User: The target is a dienelactone hydrolase domain-containing protein from Chloroflexota.

Target sequence: MLSIKRTGDHPEPAPEGEVGEGVCLETSRGDIHCLLHRAPEPNGAALLLAVGARGGFGGPADGLYPQLAEELAAEGFSSLRFEYRQANQLDECVLDALAAVSYLNSLGCGRIGVVGHSFGGAVALSAARYTKVIAAAVTLASQTHGAEDVVLLAPRPLLIVHGEEDVRLPVDCAHQIFDWAFEPKEKVLYPGAGHGLRECRQELLDLLRQWLPEKLLRLERQRA

Starting minibinder sequence: MLSFDLTEEQARRVLRKMIKVIEKLIKKYGDDSNEQIVDRLLDDSAGKVAFNRMKENKALVKALAEDEAAKVKSPRVVDVFRKIVAKL

In silico complex, binder last:
């Protein structure tokens, strides 16, 4: 049985050209290098942003993740981007995501929206099985392998995004994940967009800026 | 620390998903026998996902199966569901 324990963290320089505060998460399975986009007025919610199989800090749509992170920081959402210890190794990447969730939770972020692109969609949905701190999930051009735990996500909301011209992971991947999931679930398909989602960058940014705050901040309504 | 066992809530969700898949297949293939619906379910993408999760905690799933079956009005759906649970 695979497990991970976060044993500490320390600041480190961000990679050249990156925005965010460099943070190294110390774990029982090795170091996880992160970029923290700290909200100046935290609202108790956060984003965790997972990249594709190649790892690194990139992500979809030519800088979508850092732009989303910085814009939502102004609304009180801290965001964490993280580099996989062992890219393309699904179980290890899920453990990385769980350590990252633990870190954000230790900063006072008790509700996390996890966003994953491609392979990172499977990481996001798999991680959500193991923690209630993940309160909402977004998949961006996600693969189906490793995404099967979406059947366990409800009642937490799901947003599935896919490009209809994706030749790496056909749009049927989105249809299958949607079919596996329970409500609440939404599926948004962008005509003319490929696997990187560059062609719908602005529409996608606008969608995520609206959807994530809506799902992450409406908890107290349920008590009324 | 990660846990690979289903919780009771997760097990009930998996059982309800299986029931939904059965309902879908009966609606689409209503002339098939219940045994043929079982075969289709085990080849269906959502059916396979649900069944594989049921196999992860057979004892808990079997303990909750009749409780979930009691909520289902269709005797045919219940019969197919029980056949699936019996395959665990």
């Amino acid at each position: 049985m695979l497990s991970i324990k976060r044993t500490g963290d320390h600041p480190e320089p961000a990679p050249e050209g990156e925005v965010g505060e460099g943070v190294c998460l110390e774990t029982s399975r090795g170091d996880i290098h992160c970029l923290l986009h700290r909200a100046p007025e935290p609202n108790g919610a956060a984003l965790l942003l997972a990249v594709g199989a190649r790892g690194g800090f990139g992500g979809p749509a030519d800088g979508l993740y850092p732009q989303l992170a910085e814009e939502l920081a102004a609304e009180g959402f801290s965001s964490l981007r993280f580099e996989y210890r062992q890219a393309n190794q699904l179980d290890e990447c899920v453990l990385d995501a769980l350590a990252a969730v633990s870190y954000l939770n230790s900063l006072g972020c008790g509700r996390i929206g996890v966003v994953g692109h491609s392979f990172g969609g499977a990481v996001a949905l798999s991680a959500a099985r193991y923690t209630k701190v993940i309160a909402a999930a977004v998949t961006l051009a996600s693969q189906t392998h490793g995404a099967e735990d979406v059947v366990l996500l409800a009642p937490r909301p799901l947003l599935i995004v896919h490009g209809e011209e994706d030749v790496r992971l056909p749009v049927d991947c989105a249809h299958q994940i949607f079919d596996w999931a329970f409500e609440p679930k939404e599926k948004v398909l962008y005509p003319g967009a490929g696997h990187g989602l560059r062609e719908c960058r602005q529409e996608l940014l606008d969608l995520l800026r609206q959807w994530l705050p809506e799902k992450l901040l409406r908890l107290e309504r349920q008590r009324a | 620390m990660l846990s690979f066992d289903l919780t009771e809530e997760q097990a009930r969700r998996v059982l309800r998903k299986m029931i939904k898949v059965i309902e879908k297949l009966i609606k689409k293939y209503g002339d098939d026998s219940n045994e043929q619906i079982v075969d289709r379910l085990l080849d269906d993408s959502a059916g396979k996902v649900a069944f594989n999760r049921m196999k992860e905690n057979k004892a808990l799933v079997k303990a909750l199966a009749e409780d979930e079956a009691a909520k289902v009005k269709s005797p045919r759906v219940v019969d197919v569901f029980r056949k699936i649970v019996a395959k665990l």

Every structure described here, and every gain, loss or lack of change in binding, is a computational estimate rather than a measurement.

What happens with Phe4Tyr and Lys17Trp in the binder?

Advisor: Phe4, in the binder's opening loop, touches target Tyr130 and makes a backbone hydrogen bond to Arg129. Lys17, in helix 1, lies against target Val151, Trp180 and Phe182 and hydrogen-bonds to the backbone of Asp179 and Trp180. The modelled interaction gets weaker. The binder shifts, with Tyr4 meeting target Tyr130 and Lys132, and Trp17 meeting Glu148, Val151 and Trp180. Both positions lose their hydrogen bonds, so either could be responsible.

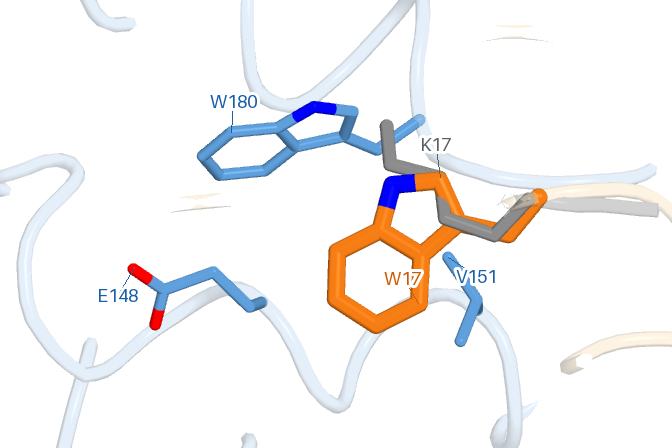
Lys17Trp is shown with the old binder overlaid on the new pose, the old side chain gray, the new one orange, and target Glu148, Val151 and Trp180 blue. Here and below, any dashes link polar atoms that lie close in one sampled model; the text follows the consensus of the predictions, so the two can differ.

User: What about Phe4Tyr with Lys24Tyr?

Advisor: Phe4 rests on target Tyr130, while Lys24 in helix 1 forms a salt bridge with target Asp179. This pair weakens the modelled interaction. Tyr4 keeps its backbone bond to target Arg129 but leaves Tyr130, and the uncharged Tyr24 finds no lasting partner. Either loss may matter.

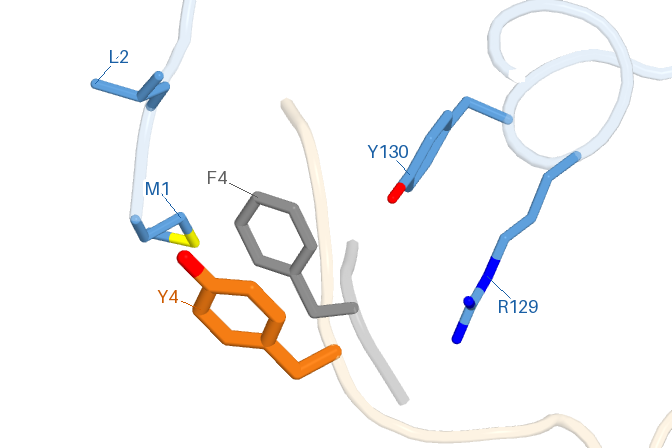
Phe4Tyr appears beside target Met1, Leu2, Arg129 and Tyr130.

User: And Ala46Lys?

Advisor: Ala46, in helix 3, only grazes target Asp179 and Trp180. The modelled interaction becomes much weaker, and the binder cannot be placed reliably. Although lysine could in principle pair with the aspartate, there is probably too little room for it.

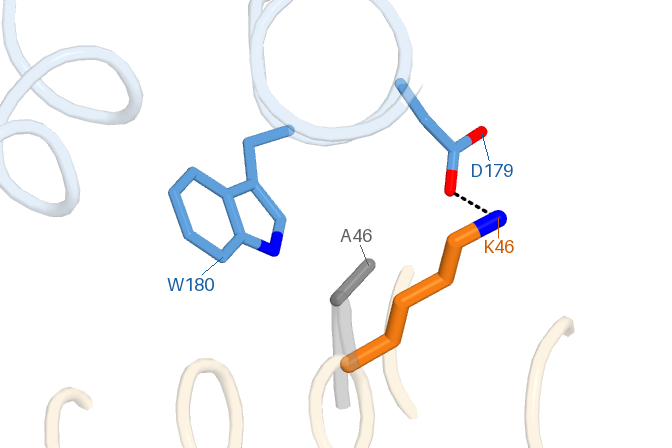
Ala46Lys is drawn with target Asp179 and Trp180.

User: How do Arg16Trp and Arg53Asn fare?

Advisor: Arg16 in helix 1 brushes target Phe182. Arg53 in helix 3 touches target Glu148 and forms a salt bridge with Asp149, though it sits near the similarly charged Arg129. The mutant has a far weaker modelled interaction and no dependable binding arrangement. A short, neutral asparagine cannot replace that salt bridge, which is a plausible cause, but the two mutations are not separated here.

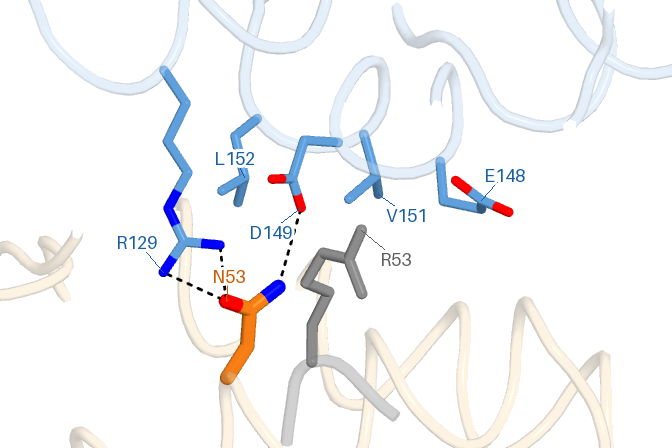
Arg53Asn is shown among target Arg129, Glu148, Asp149, Val151 and Leu152.

User: What does Arg13Leu do?

Advisor: Arg13, in helix 1, touches target Ala154 and hydrogen-bonds to its backbone. With leucine, the modelled interaction gets much stronger, and this mutant replaces the starting design as the parent. Leu13 nestles against target Leu152, Ala154 and Phe182, a nonpolar patch that likely suits a hydrocarbon side chain better than a charged one. Elsewhere, binder Ser3 gains a backbone hydrogen bond to target Tyr130, while Phe4 loses its contact with that residue.

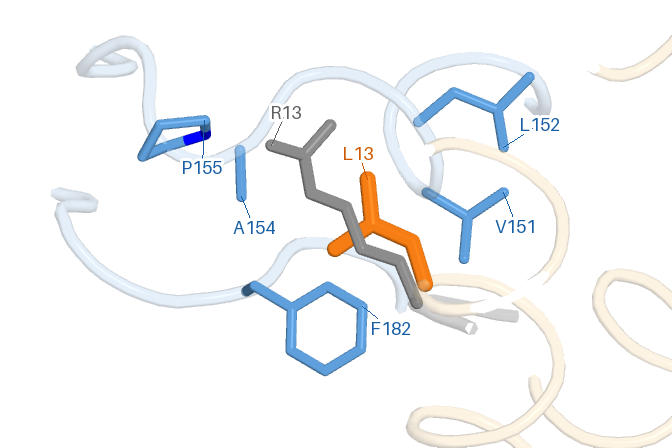
Arg13Leu appears with target Val151, Leu152, Ala154, Pro155 and Phe182.

User: On that parent, what about Gln10Leu and Glu56Asn?

Advisor: Gln10 in helix 1 touches target Leu152 and hydrogen-bonds to the backbone of Arg129. Glu56 in helix 3 forms a salt bridge with the same arginine. The modelled interaction weakens sharply, leaving no trustworthy placement. Leucine's side chain cannot hydrogen-bond and asparagine has no charge, so the pair probably removes polar anchoring around target Arg129.

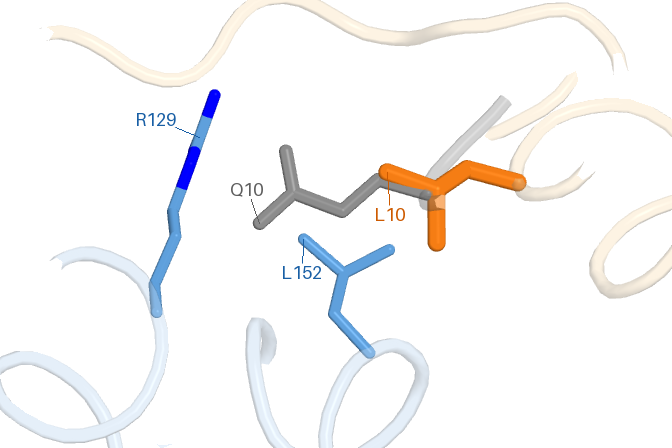
Gln10Leu is drawn beside target Arg129 and Leu152.

User: And Met1Ser with Ser45Leu?

Advisor: Binder Met1 touches the target's own Met1 and bonds backbone to backbone with target Leu2. Ser45, in helix 3, hydrogen-bonds to target Gln176 and Trp180. The result is a much weaker modelled interaction. Ser1 now touches target Ser3, Leu45 only skims Gln176 and Trp180, and binder Glu56 loses its salt bridge. Removing the hydroxyl at position 45 may be the larger cost, though this mutant alone cannot show that.

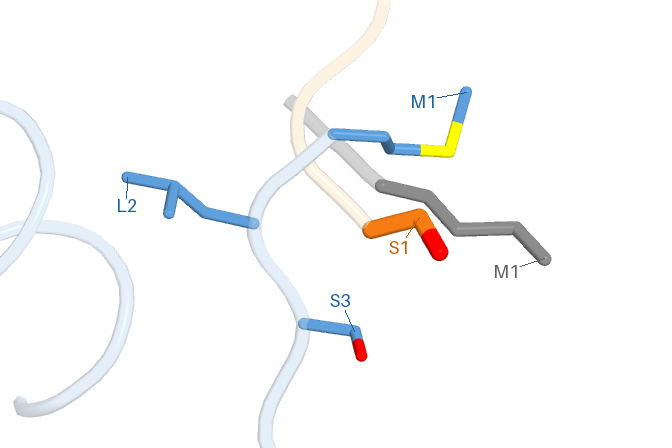
Binder Met1Ser is shown with target Met1, Leu2 and Ser3.

User: What happens with Lys17Leu?

Advisor: Lys17 stretches along target Val151, Trp180 and Phe182 and bonds to the backbone of Asp179 and Trp180. Leucine makes the modelled interaction weaker. It preserves the nonpolar contacts but loses the hydrogen bonds, suggesting that lysine's amino tip matters alongside its hydrocarbon stem. Binder Lys20 also ends up near the like charge of target Lys185.

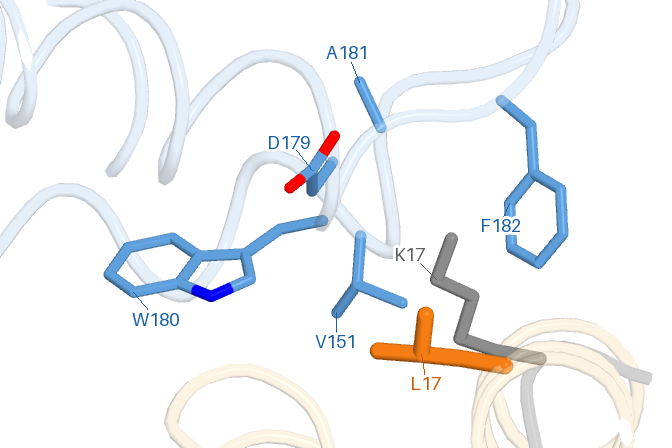
Lys17Leu appears among target Val151, Asp179, Trp180, Ala181 and Phe182.

User: How about Leu2Phe with Arg16Trp?

Advisor: Binder Leu2, in the opening loop, sits against target Asp91, Val94, Leu95 and Tyr130, and Arg16 touches target Phe182. The modelled interaction is about the same, so the parent stays. Phe2 has no stable contact, while Trp16 still meets target Phe182. Binder Phe4 regains target Tyr130, which may offset the loss. Tolerance of Trp16 here makes Arg53Asn the likelier cause of the earlier drop.

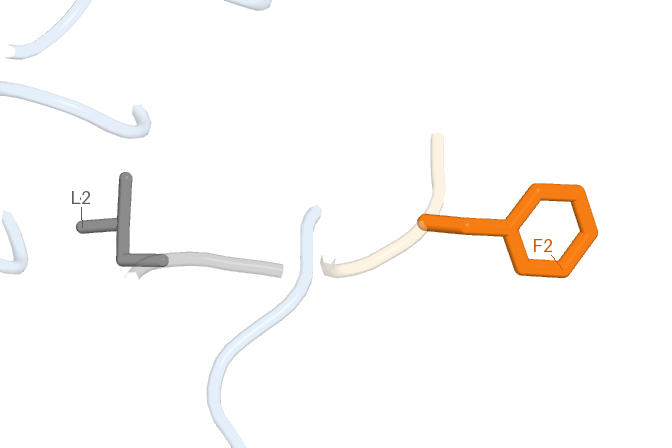
Leu2Phe is shown with the old binder overlaid on the new pose and no target residue near enough to draw.

User: And Leu6Thr?

Advisor: Leu6, also in that loop, lightly contacts target Arg129 and Leu152. Here the modelled interaction weakens. Thr6 only grazes Arg129, and binder Ser3 loses its bond to target Tyr130. The shorter, more polar side chain may seat the loop less well.

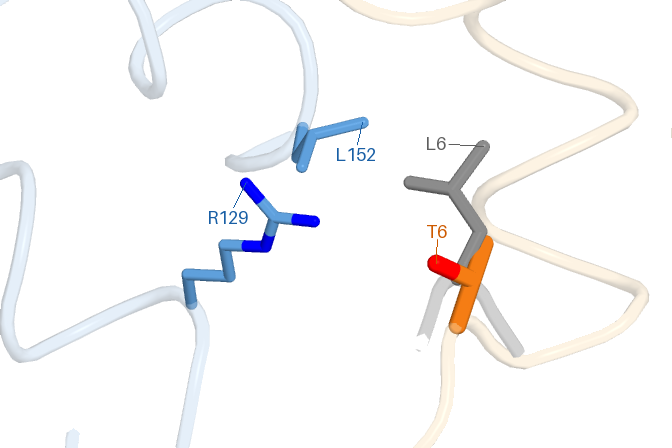
Leu6Thr is drawn with target Arg129 and Leu152.

User: What do Lys20Gln and Leu41Ala do?

Advisor: Lys20 in helix 1 leans on target Phe182, while Leu41 in helix 2 has no consistent target contact. The modelled interaction gets stronger, and both mutations pass into the new parent. Gln20 still touches Phe182, Ala41 stays out of contact, and binder Ser3 loses its bond to target Tyr130. These contacts do not explain the gain.

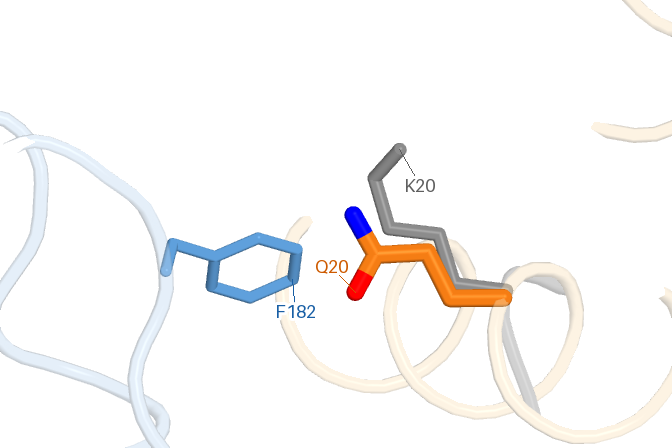
Lys20Gln appears beside target Phe182.

User: What about Arg16Gly with Ala46Ile?

Advisor: Arg16 rests on target Phe182, and Ala46 just reaches target Asp179 and Trp180. Together the mutations greatly weaken the modelled interaction. Gly16 hardly meets Phe182, while Ile46 presses against Asp179 and Trp180. Crowding at position 46 would fit the Ala46Lys result, although glycine could also destabilize helix 1.

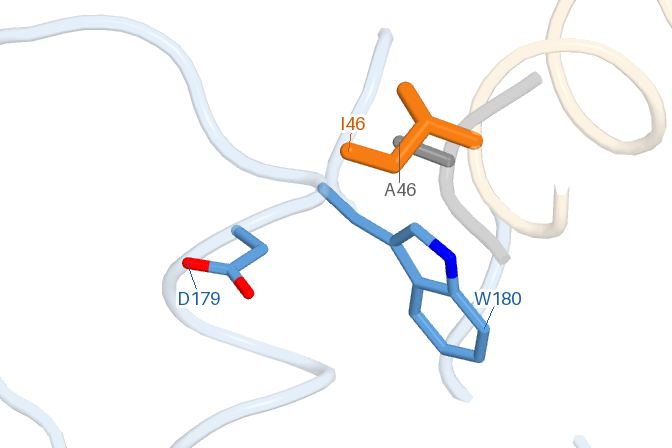
Ala46Ile is shown with target Asp179 and Trp180.

User: And Leu6Trp with Ala46Leu?

Advisor: Both original residues make light contacts, Leu6 with target Arg129 and Leu152, and Ala46 with target Asp179 and Trp180. The modelled interaction is far weaker. Trp6 lies against Leu152 and Leu46 against Trp180, but binder Gln10 loses its hydrogen bond, Leu13 leaves target Leu152, and Gln20 leaves target Phe182. The added bulk seems to displace helix 1 from its partners.

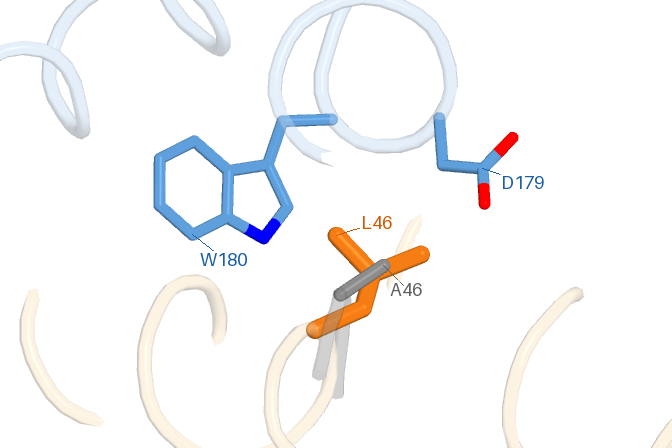
Ala46Leu is drawn beside target Asp179 and Trp180.

User: What does Met1Ser do alone?

Advisor: In this parent, binder Met1 only brushes target Leu2 and Asp91. The modelled interaction is essentially unchanged, and the parent is retained. Ser1 still grazes target Leu2. This points to Ser45Leu as the damaging half of the earlier pair, although the parent was different then.

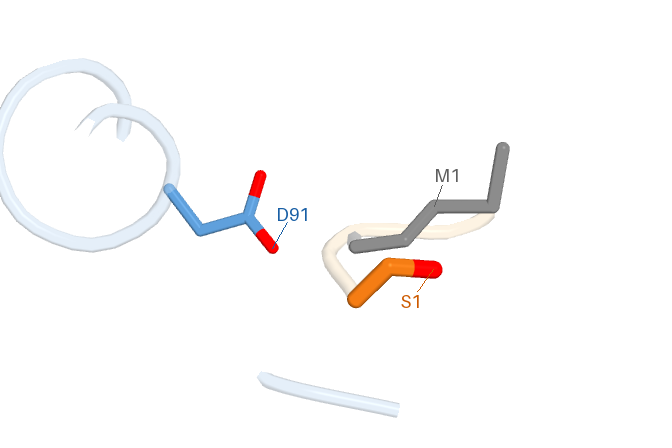
Binder Met1Ser appears with target Asp91.

User: How do Gln20Glu and Asp39Lys fare?

Advisor: Gln20 touches target Phe182, and Asp39 in helix 2 has no regular partner on the target. There is little change in the modelled interaction, so neither is kept. Glu20 maintains the contact and Lys39 makes none, suggesting that charge at these positions is not critical, unless the effects cancel.

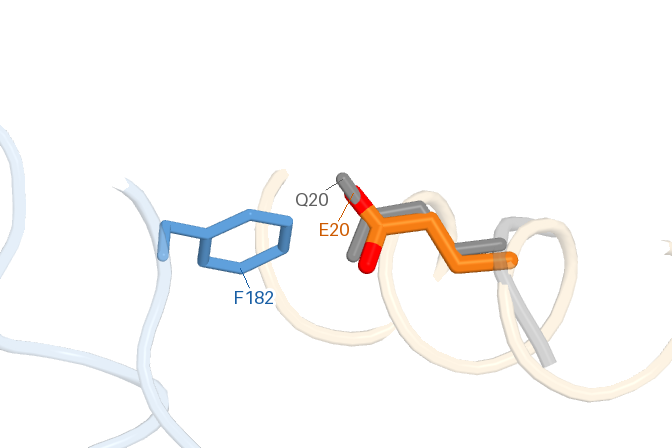
Gln20Glu is shown beside target Phe182.

User: What about Phe4Tyr with Ala46Leu?

Advisor: Phe4 lies on target Tyr130, and Ala46 skims target Asp179 and Trp180. The modelled interaction gets much weaker. Tyr4 touches target Arg129 and Tyr130, Leu46 pushes against Asp179 and Trp180, and binder Ser45 loses its hydrogen bond to Trp180. Bulk at position 46 is again the likely problem, though Tyr4 may contribute.

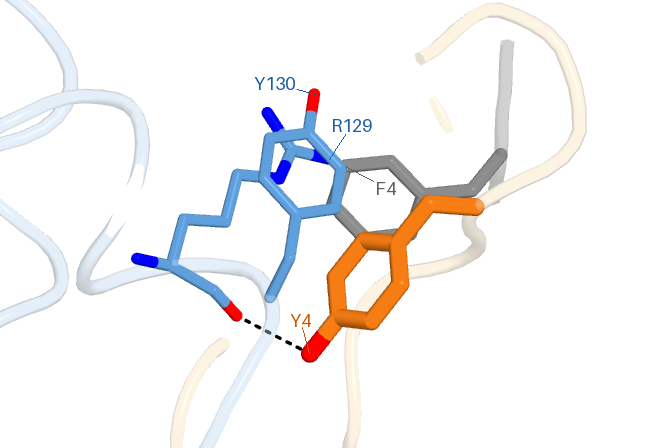
Phe4Tyr is drawn with target Arg129 and Tyr130.

User: And Phe4Lys with Arg16Gln?

Advisor: Each original residue contacts an aromatic one, Phe4 touching target Tyr130 and Arg16 touching target Phe182. This pair strengthens the modelled interaction, and the mutant becomes the parent. Lys4 makes a backbone hydrogen bond to target Arg129, and Gln16 stays on Phe182. Binder Ser3 regains its bond to target Tyr130 and Arg53 its contact with target Glu148, although Glu56 loses its salt bridge. A better-seated loop backbone may be the reason, but neither mutation can be credited alone.

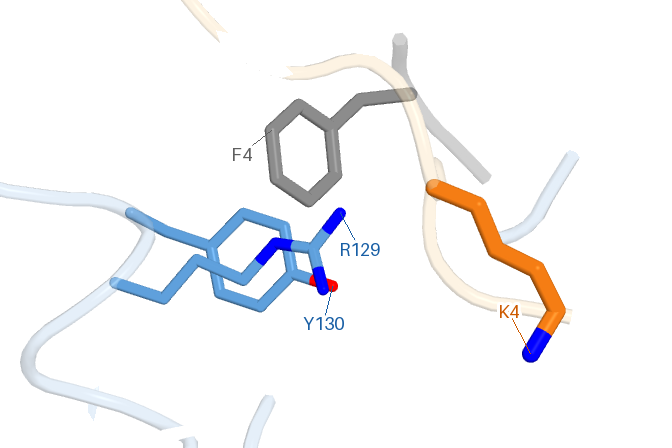
Phe4Lys appears beside target Arg129 and Tyr130.

User: What happens with Lys4Gln and Val49Arg?

Advisor: Lys4 has its backbone bond to target Arg129, and Val49 in helix 3 fits against target Glu148, Val151 and Trp180. The modelled interaction weakens greatly. Gln4 keeps the bond, whereas Arg49 touches Glu148 and Trp180 but loses Val151, and binder Arg53 comes away from Glu148. A long, charged side chain probably fits this largely nonpolar spot poorly, though its effect is not isolated.

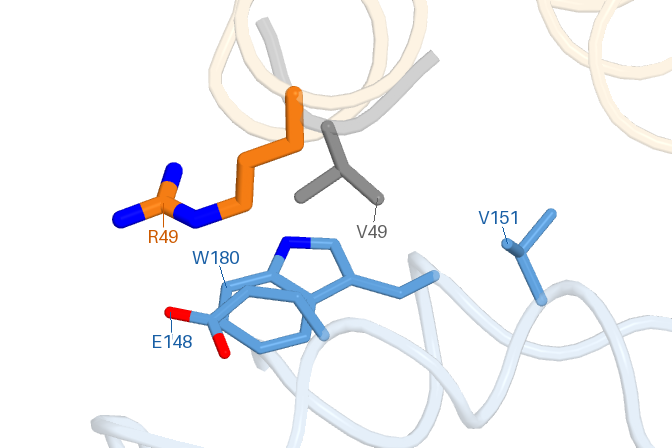
Val49Arg is shown with target Glu148, Val151 and Trp180.

User: Which design is best overall?

Advisor: It carries Phe4Lys, Arg13Leu, Arg16Gln, Lys20Gln and Leu41Ala, and its modelled interaction is much stronger than the starting design's, with a confidently predicted interface.

Its sequence is: MLSKDLTEEQARLVLQKMIQVIEKLIKKYGDDSNEQIVDRALDDSAGKVAFNRMKENKALVKALAEDEAAKVKSPRVVDVFRKIVAKL

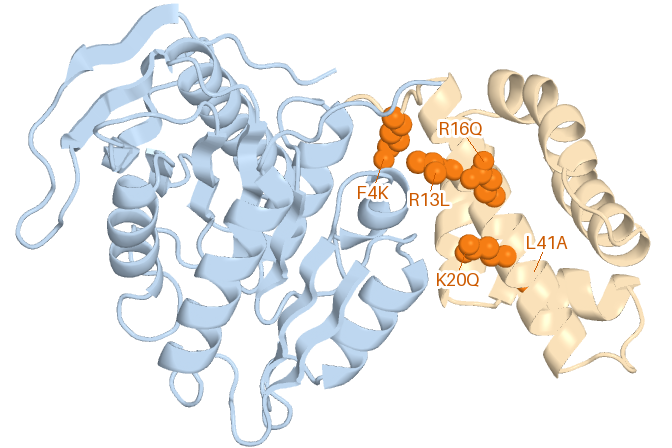
The whole final complex is shown with the target pale blue, the binder pale orange and the side chains that differ from the start as orange spheres.

User: What does this target want from a binder?

Advisor: The predictions favor a nonpolar center held in place by polar contacts. The clearest preference is for leucine over arginine at binder position 13, against target Leu152, Ala154 and Phe182. At position 17 they favor lysine, which both covers target Val151, Trp180 and Phe182 and hydrogen-bonds to the nearby backbone.

With less certainty, because the mutations come in pairs, they favor compact Val49 against target Val151 and Trp180, small polar Ser45 bonding to target Gln176 and Trp180, Gln10 bonding to the backbone of target Arg129, and positive Arg53 paired with target Asp149. The binder's opening loop appears to benefit from backbone hydrogen bonds to target Arg129 and Tyr130, with Leu6 beside target Leu152. Binder positions 1, 16 and 20 tolerate some variety.

The predictions argue against removing those polar anchors, putting a long charged residue at 13 or 49, and especially enlarging Ala46, since every mutant with a larger side chain there has a much weaker modelled interaction.